# A minibinder for diaminopimelate epimerase

A phenylalanine near the C-terminus marks this site on diaminopimelate epimerase from an unclassified Chloroflexota organism. It sits on a strand, close to an arginine-rich loop.

Target sequence, possibly one domain of the protein: MKFTKMHGCGNDFVIVDGPADVTAARARDLCDRRRGIGADGVLVIGEARGRCWRVTIHNADGSMGESCGNGARCVARYLLDRHGGEELELSFAGGDVVARRNGTGIAIAFAPPRSPEPIAVDGVRGYRVSFGNPHVVLFVPDPANADLTALAVAARAALGDANVEVARVVAPDLILLRVDERGVGETLACGTGALGAVVAALSLGEVNAREVRVRLPGGTLLVRPGPDRYELVGPAEYVFRGELAS

Starting binder, 74 residues: MKLSPEEIVRILRQAARLIRNGRAKYVELEGFNYDEVIEMLKKAGLSIEDVEDPDVEIYEKNGKVWIEFVKEEE

Predicted structure:
């Protein structure tokens, strides 16, 4: 079995071309950082119909995933490099995405959200935003030193289960961000969290650029707001490839 | 973001471990050709010999960095 290791903002994946029968046990084994290749998941590239590829996600614990923004960018770059072109579609269990080259990165298209709702949590102002999943974006003076875990608990107690962000707009085109993901805890990067932060910042009137950089602990994502769509642009980087012995 | 010399050393050591542990037949670096990897190691004051071990060979094949087990003839 040939494999390719890639990452998006430090979220790493083992990519294999199908047909491949990746069991829960095989996925755990491949993802094991000591005895396997080491990854957060395995992405199996399935059947193509024109420029649309079916993709299956196996999480590191052996469970099946529905979609993943960092993984989508990795597979998109992998397929674009192999098959040429500037754009393609990926079909995940959680839905289809359109991906295109954008310099050295990959752009994923999203529908514009409905109007964000202004909120406050323990006196911290913010917005509730959805990109198919719920986000509570809180504006704080210093995201790096904020007690994100405490704010996430308070936000969920007040507003329901959601991803919770702490953000600061430092320029009209630059946001600092940390994210506590629902059911996971703090992560290095979150694509819909970056989108949500930009929507919230636009609602405050503090962001007015065609492209907004969102700096997270795992790297920088680029958001392009628009009336018909939002684009999320992020890195997709190769690590190595090879062939498994068995 | 561009890889640092420290990151390339880490990647080479990860690849060597996969070979040494019998998990992979070979590993090939992606995103950098052989000359780029040599220049990055040089900037860190390192060479290929600093990241090799006796059971694993790191070499140039078709302009790329290849890592595989040192084979013994049967």
């Amino acid at each position: 079995m040939k494999f390719t290791k890639m990452h998006g903002c430090g979220n790493d994946f083992v990519i294999v071309d199908g047909p491949a029968d990746v069991t829960a046990a095989r996925a755990r084994d491949l993802c094991d950082r000591r005895r396997g290749i080491g990854a957060d998941g395995v992405l199996v590239i399935g059947e193509a119909r024109g420029r649309c590829w079916r993709v299956t996600i196996h999480n590191a614990d052996g469970s099946m995933g529905e979609s993943c923004g960092n993984g989508a960018r990795c597979v998109a770059r992998y397929l674009l490099d192999r098959h040429g072109g500037e754009e393609l579609e990926l079909s995940f269990a959680g839905g289809d995405v359109v991906a295109r080259r954008n310099g050295t990165g990959i752009a994923i298209a999203f529908a514009p959200p409905r109007s964000p709702e202004p909120i406050a949590v323990d006196g911290v102002r913010g917005y509730r935003v959805s990109f198919g999943n719920p986000h509570v974006v809180l504006f704080v003076p210093d995201p790096a030193n904020a007690d994100l875990t405490a704010l996430a608990v308070a936000a969920r107690a007040a507003l329901g289960d959601a991803n919770v962000e702490v953000a600061r707009v430092v320029a009209p085109d630059l946001i600092l961000l940390r994210v506590d993901e629902r059911g996971v805890g703090e992560t290095l990067a979150c694509g819909t969290g970056a989108l949500g932060a930009v929507v919230a910042a636009l609602s405050l009137g503090e962001v007015n650029a065609r492209e907004v950089r969102v700096r997270l602990p795992g790297g920088t994502l680029l958001v392009r707001p628009g009336p018909d769509r939002y684009e999320l642009v992020g890195p997709a980087e190769y690590v190595f490839r090879g062939e498994l012995a068995s | 973001m561009k890889l640092s010399p420290e990151e390339i050393v880490r990647i080479l050591r990860q690849a060597a471990r996969l070979i040494r542990n019998g998990r992979a037949k070979y590993v090939e670096l992606e995103g950098f050709n052989y000359d780029e990897v040599i220049e990055m190691l040089k900037k860190a004051g390192l060479s290929i010999e600093d990241v090799e071990d006796p059971d694993v060979e790191i070499y140039e094949k078709n302009g790329k960095v290849w890592i595989e087990f040192v084979k013994e003839e049967e």

Every structure and outcome here is a computer prediction, untested by experiment.

The phenylalanine is the target's F240. The binder's first helix lies across it and reaches target loop residues 34 to 37, while the binder's first strand pairs with target residues 241 to 243. Changes are always in the binder, and each mutant is compared with the parent sequence, the best design up to that point.

## The helix and strand around F240

What happens with R to Y at position 17, L to Q at 18 and Y to N at 26?

Result: The predicted effect is strongly negative, and the binder cannot be placed reliably. In the parent, R17 hydrogen-bonds to the target loop, L18 rests against target I37 and F240, and Y26 lies over target G242 and E243. Lost hydrophobic cover may matter, but no change is isolated.

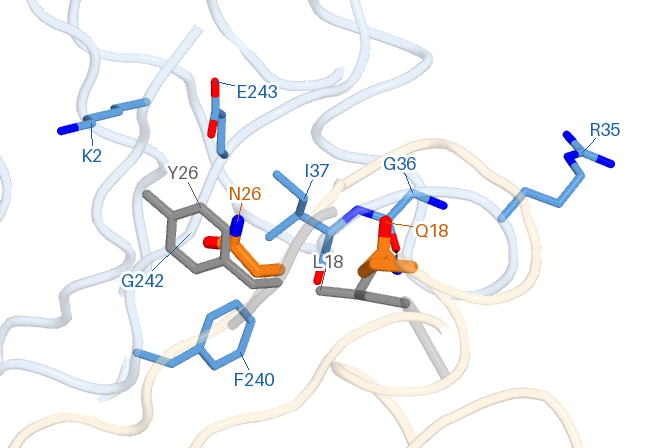
L to Q at 18 and Y to N at 26 near target I37, F240 and E243, with old side chains gray, new ones orange and target residues blue. Here and below, any dashes link polar atoms that lie close in one sampled model; a bond that most other predictions lack is treated as absent in the text.

What about V to M at position 27, on the strand?

Result: The predicted effect is large and negative. Methionine keeps valine's contact with target F240 and also reaches F3. Binder I11 and Q14 gain contacts, but A15 and L18 lose theirs with F240, suggesting that the longer side chain displaces the helix.

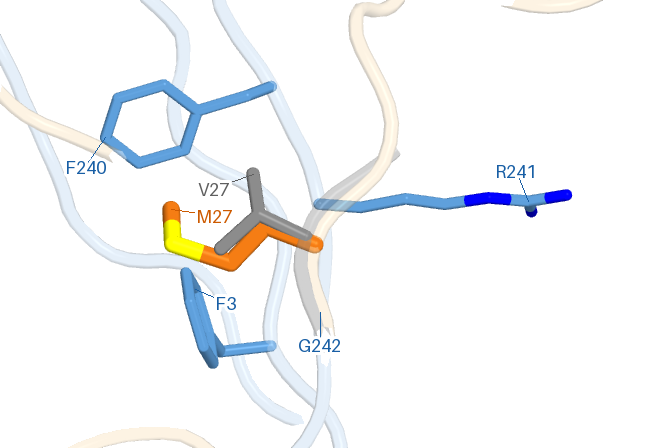
V to M at 27, with target F3 and F240.

How does G to V at position 22 fare with Y to N at 26?

Result: A strongly negative predicted effect, with no dependable binding mode. Binder G22 only grazes target A245, but valine could strain its loop. Asparagine also removes the ring that covers target G242 and E243. Either could be responsible.

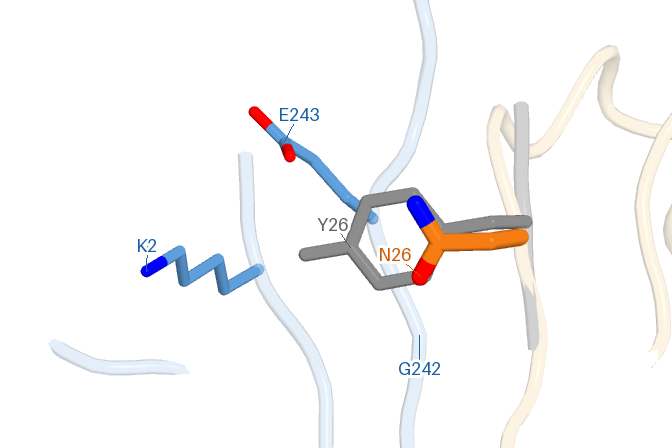
Y to N at 26, with target K2, G242 and E243.

What follows from Q to E at position 14, A to M at 15 and L to H at 18?

Result: The predicted effect is sharply negative, leaving the complex uncertain. All three parent residues touch target F240, and adding charge, bulk and polarity together probably suits that nonpolar patch poorly.

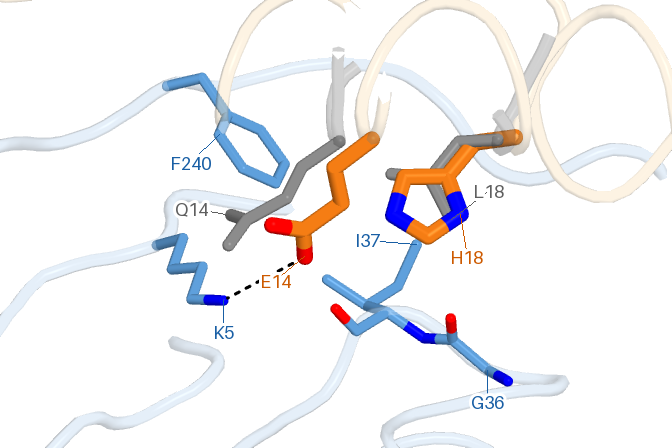
Q to E at 14 and L to H at 18, with target I37 and F240.

And R to L at position 23 with V to N at 27?

Result: The predicted effect is strongly negative, and no reliable placement emerges. Leucine cannot make the arginine's salt bridge to target D29 or its side-chain hydrogen bond to R35. Asparagine puts a polar group where valine meets target F240. The two costs cannot be separated.

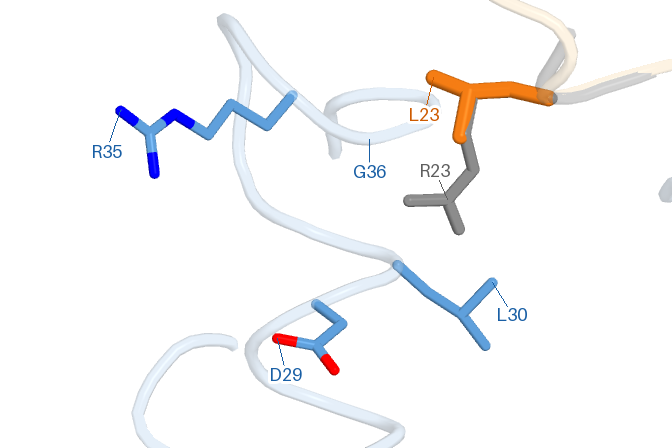
R to L at 23, with target D29, R35 and G36.

## The paired strand and its flanking loops

What do N to T at position 21, K to P at 25 and E to Q at 28 do?

Result: Their predicted effect is negative. Proline has no amide hydrogen to donate, and binder positions 25 and 26 both lose backbone bonds to target E243, the likely cause. The lysine's salt bridge goes too. Q28 keeps its contacts with target R241, and T21 loses only a faint touch on target R34.

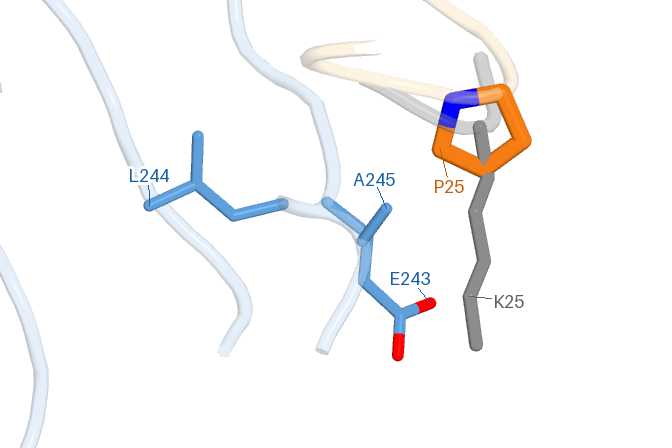
K to P at 25, with target E243, L244 and A245.

What about R to Y at position 17, K to N at 25 and E to V at 28?

Result: The predicted effect is positive, and this mutant becomes the parent. Y17 trades hydrogen bonds for contact with target R34 and R35. N25 gives up the salt bridge but keeps the backbone bond to target E243. V28 still pairs with target R241, and valine's preference for strands may help, though credit cannot be assigned.

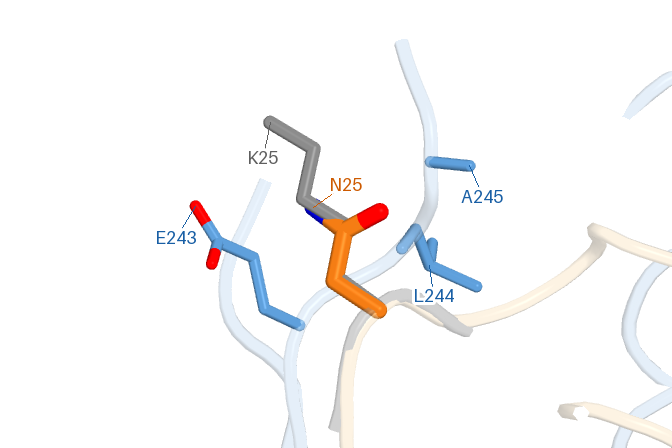
K to N at 25, with target E243, L244 and A245.

How do R to I at position 23 and E to L at 30 fare?

Result: A positive predicted effect, so both are carried forward. Salt bridges to target D29 and R241 disappear. I23 now leans on target G36 and keeps its backbone bond to A245. L30 retains contact with target Y238, F240 and R241 and the backbone bond to V239. Nonpolar contact seems to serve these positions better than charge pairing.

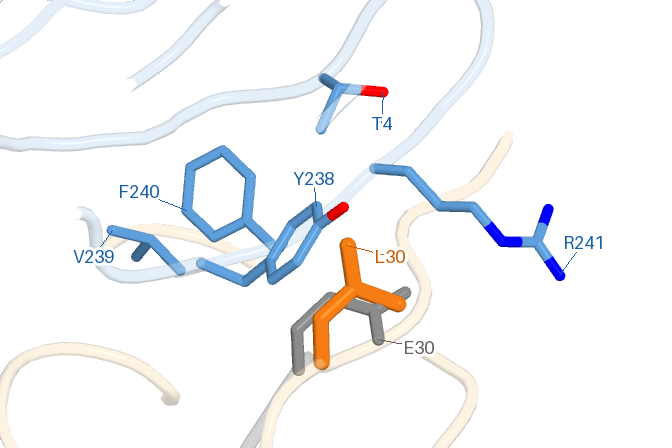
E to L at 30, with target Y238, V239, F240 and R241.

What follows from V to T at position 28 and L to F at 30?

Result: The predicted effect is negative and large. T28 keeps its backbone bond to target R241 but no longer nestles against it. F30 loses target F240 and the bond to V239, and binder L29 also leaves F240. The ring may be too bulky, although threonine could contribute.

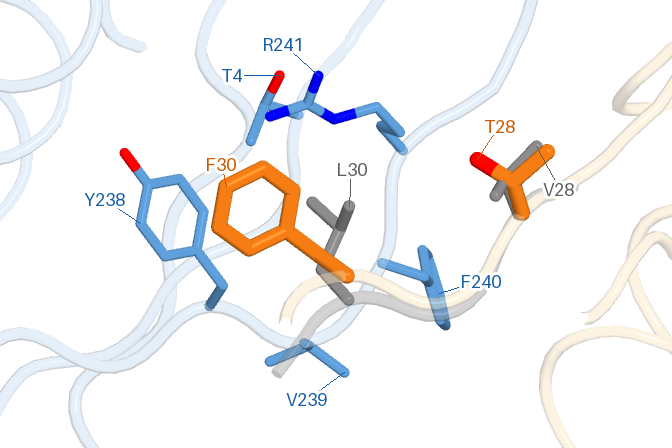
V to T at 28 and L to F at 30, with target Y238, F240 and R241.

## The target's loop and strand edge

What does Q to N at position 14 do?

Result: The predicted effect is neutral, and the parent keeps glutamine. The shorter amide leaves target F240 and hydrogen-bonds to the backbone of G36 instead of I37. Neighbouring helix residues gain some contacts and lose others, apparently breaking even.

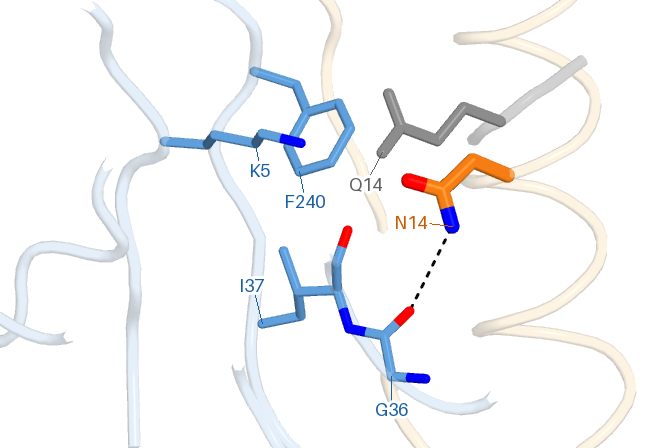
Q to N at 14, with target G36, I37 and F240.

And N to H at position 25 with K to V at 64?

Result: Here the predicted effect is negative. Histidine keeps the backbone pairing but loses asparagine's additional hydrogen bond to target E243. Binder I23 and A24 slip off target G36 and F3. Position 64 has no lasting target contact either way, so position 25 is the likelier, though unproven, cause.

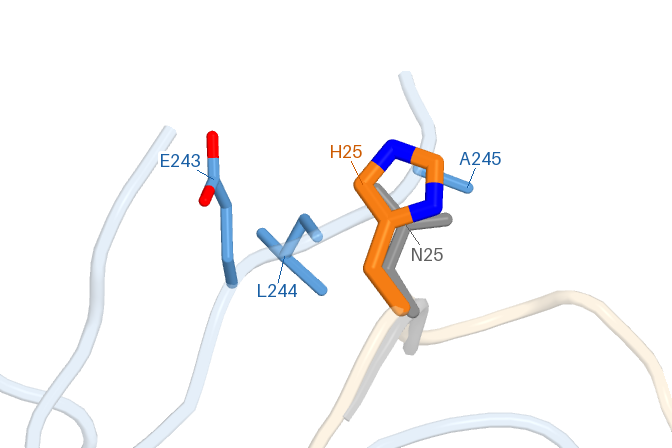
N to H at 25, with target E243, L244 and A245.

What happens with M to Y at position 1, A to Y at 24 and Y to R at 26?

Result: A large negative predicted effect, with the binder's position unresolved. In the parent, M1 touches target E237, A24 fits against target F3, and Y26 covers target G242 and E243. Crowding at 24 and loss of the ring at 26 are both plausible explanations.

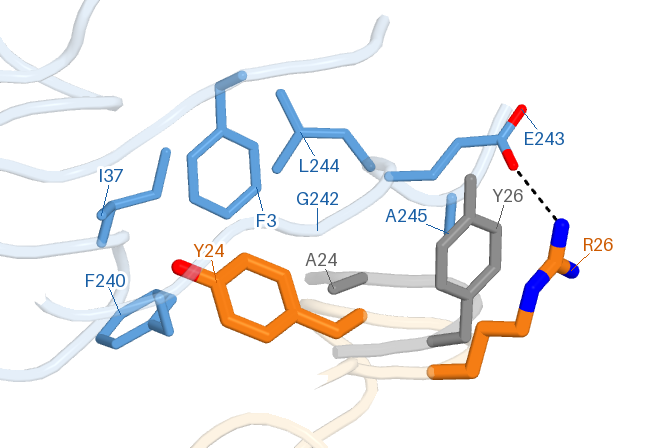
A to Y at 24 and Y to R at 26, with target F3, G242 and E243.

What about Y to R at position 17, restoring the starting residue?

Result: The predicted effect is positive, giving a new parent. Tyrosine touches target R34 and bonds to its backbone, whereas arginine hydrogen-bonds to the backbone of R33, R34 and G36. Binder L18 gains target I37, while Q14 loses its bond there. Arginine's hydrogen-bond donors probably suit the loop's carbonyls, which suggests the earlier gain with Y17 came from its companion changes.

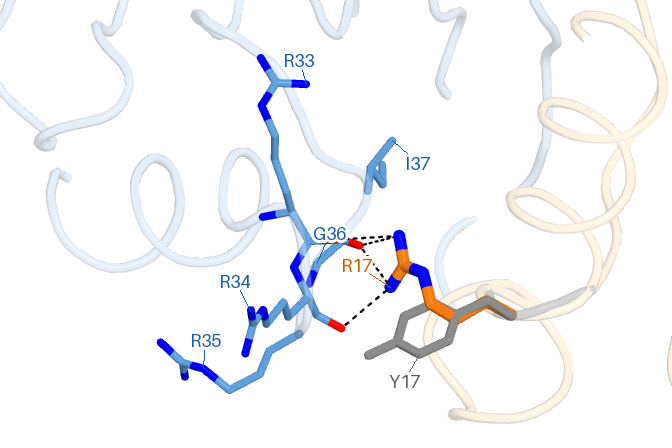
Y to R at 17, with target R33, R34, R35 and G36.

## The F240 patch and neighbouring strand positions

How does L to Y at position 18 fare with L to E at 29?

Result: The predicted effect is strongly negative, with no trustworthy arrangement of the complex. Tyrosine may overfill the leucine's place against target I37 and F240. Binder L29 only brushes target V239 and F240, but a charge there could disturb the binder's own packing.

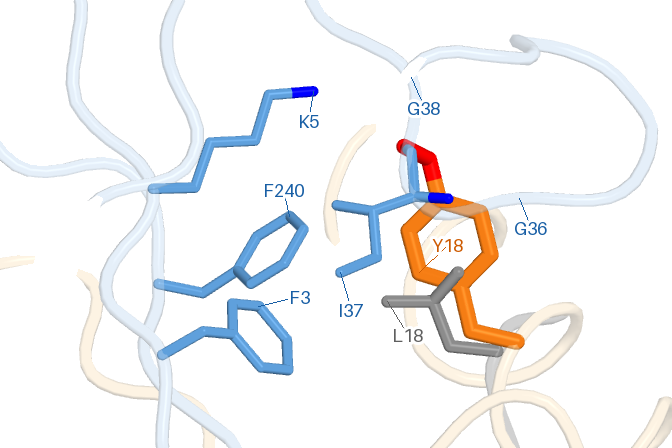
L to Y at 18, with target F3, I37 and F240.

What do L to I at position 18, V to I at 28 and L to P at 30 do?

Result: Together, their predicted effect is negative. I18 keeps target I37 and F240. I28 holds its backbone bond but loses the close fit against target R241. P30 loses both R241 and the backbone bond to target V239, so the cost probably arises at this end of the strand.

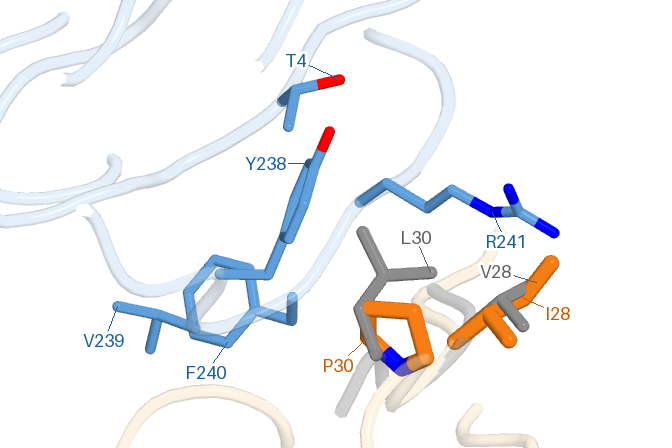
V to I at 28 and L to P at 30, with target Y238, V239 and R241.

And M to N at position 1, V to L at 27 and L to M at 29?

Result: The predicted effect is heavily negative, and the binder finds no convincing placement. The parent's M1 touches target E237, and L29 lightly meets V239 and F240. Leucine at 27, like methionine earlier, may be too long beside target F240, though this mutant cannot establish that.

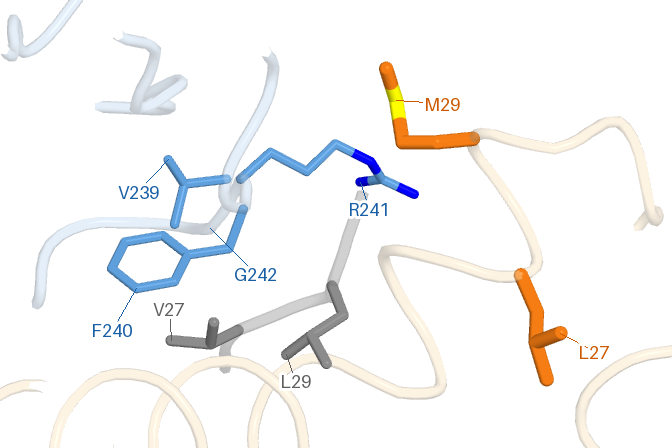
V to L at 27 and L to M at 29, laid onto the parent's pose beside target V239 and F240.

What follows from A to L at position 24, Y to V at 26 and L to N at 29?

Result: A strongly negative predicted effect, and the binding mode is uncertain. The mutant adds bulk beside target F3, removes the ring over G242 and E243, and makes binder position 29 polar. Any of these could contribute.

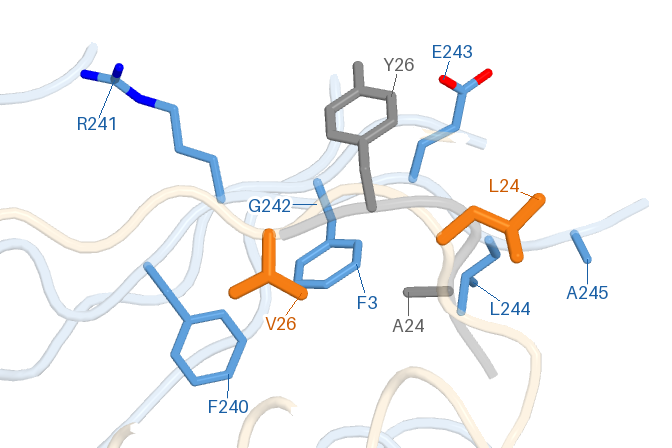
A to L at 24 and Y to V at 26, with target F3, G242 and E243.

## What this target wants

The best design carries R to I at position 23, K to N at 25, E to V at 28 and E to L at 30. It is predicted to be far better than the start, with a confidently modelled interface.

Final sequence: MKLSPEEIVRILRQAARLIRNGIANYVVLLGFNYDEVIEMLKKAGLSIEDVEDPDVEIYEKNGKVWIEFVKEEE

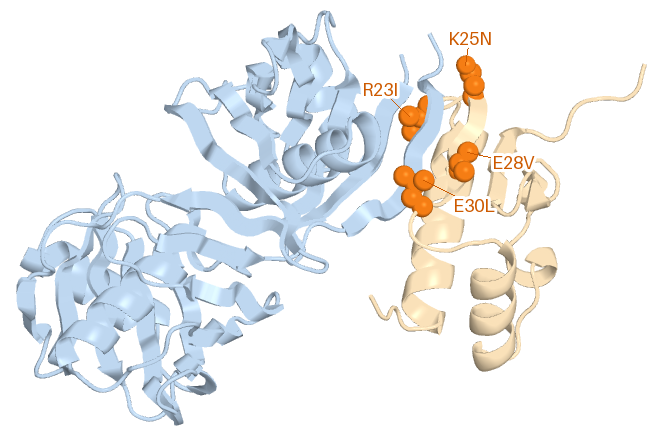
The whole final complex, with the target pale blue, the binder pale orange and side chains that differ from the start as orange spheres.

The predictions favor a snug, mostly nonpolar cover for target F240, built from binder L18, V27 and L30, with glutamine or asparagine at the rim in position 14. They also favor unbroken backbone pairing: binder 23 with target A245, 25 and 26 with E243, 28 with R241, and 30 with V239.

The preferred side chains are arginine at 17 for the target loop's backbone, isoleucine at 23 against that loop, asparagine at 25 for target E243, and valine at 28 against target R241. The starting salt bridges appear dispensable. Small A24 and aromatic Y26 look worth keeping, although they are only ever replaced alongside other changes.

The predictions argue against methionine at 27 and, less directly, against proline at 25 or 30, polar or bulky replacements at 18, anything but valine at 27, aromatic bulk at 30, and replacing L29.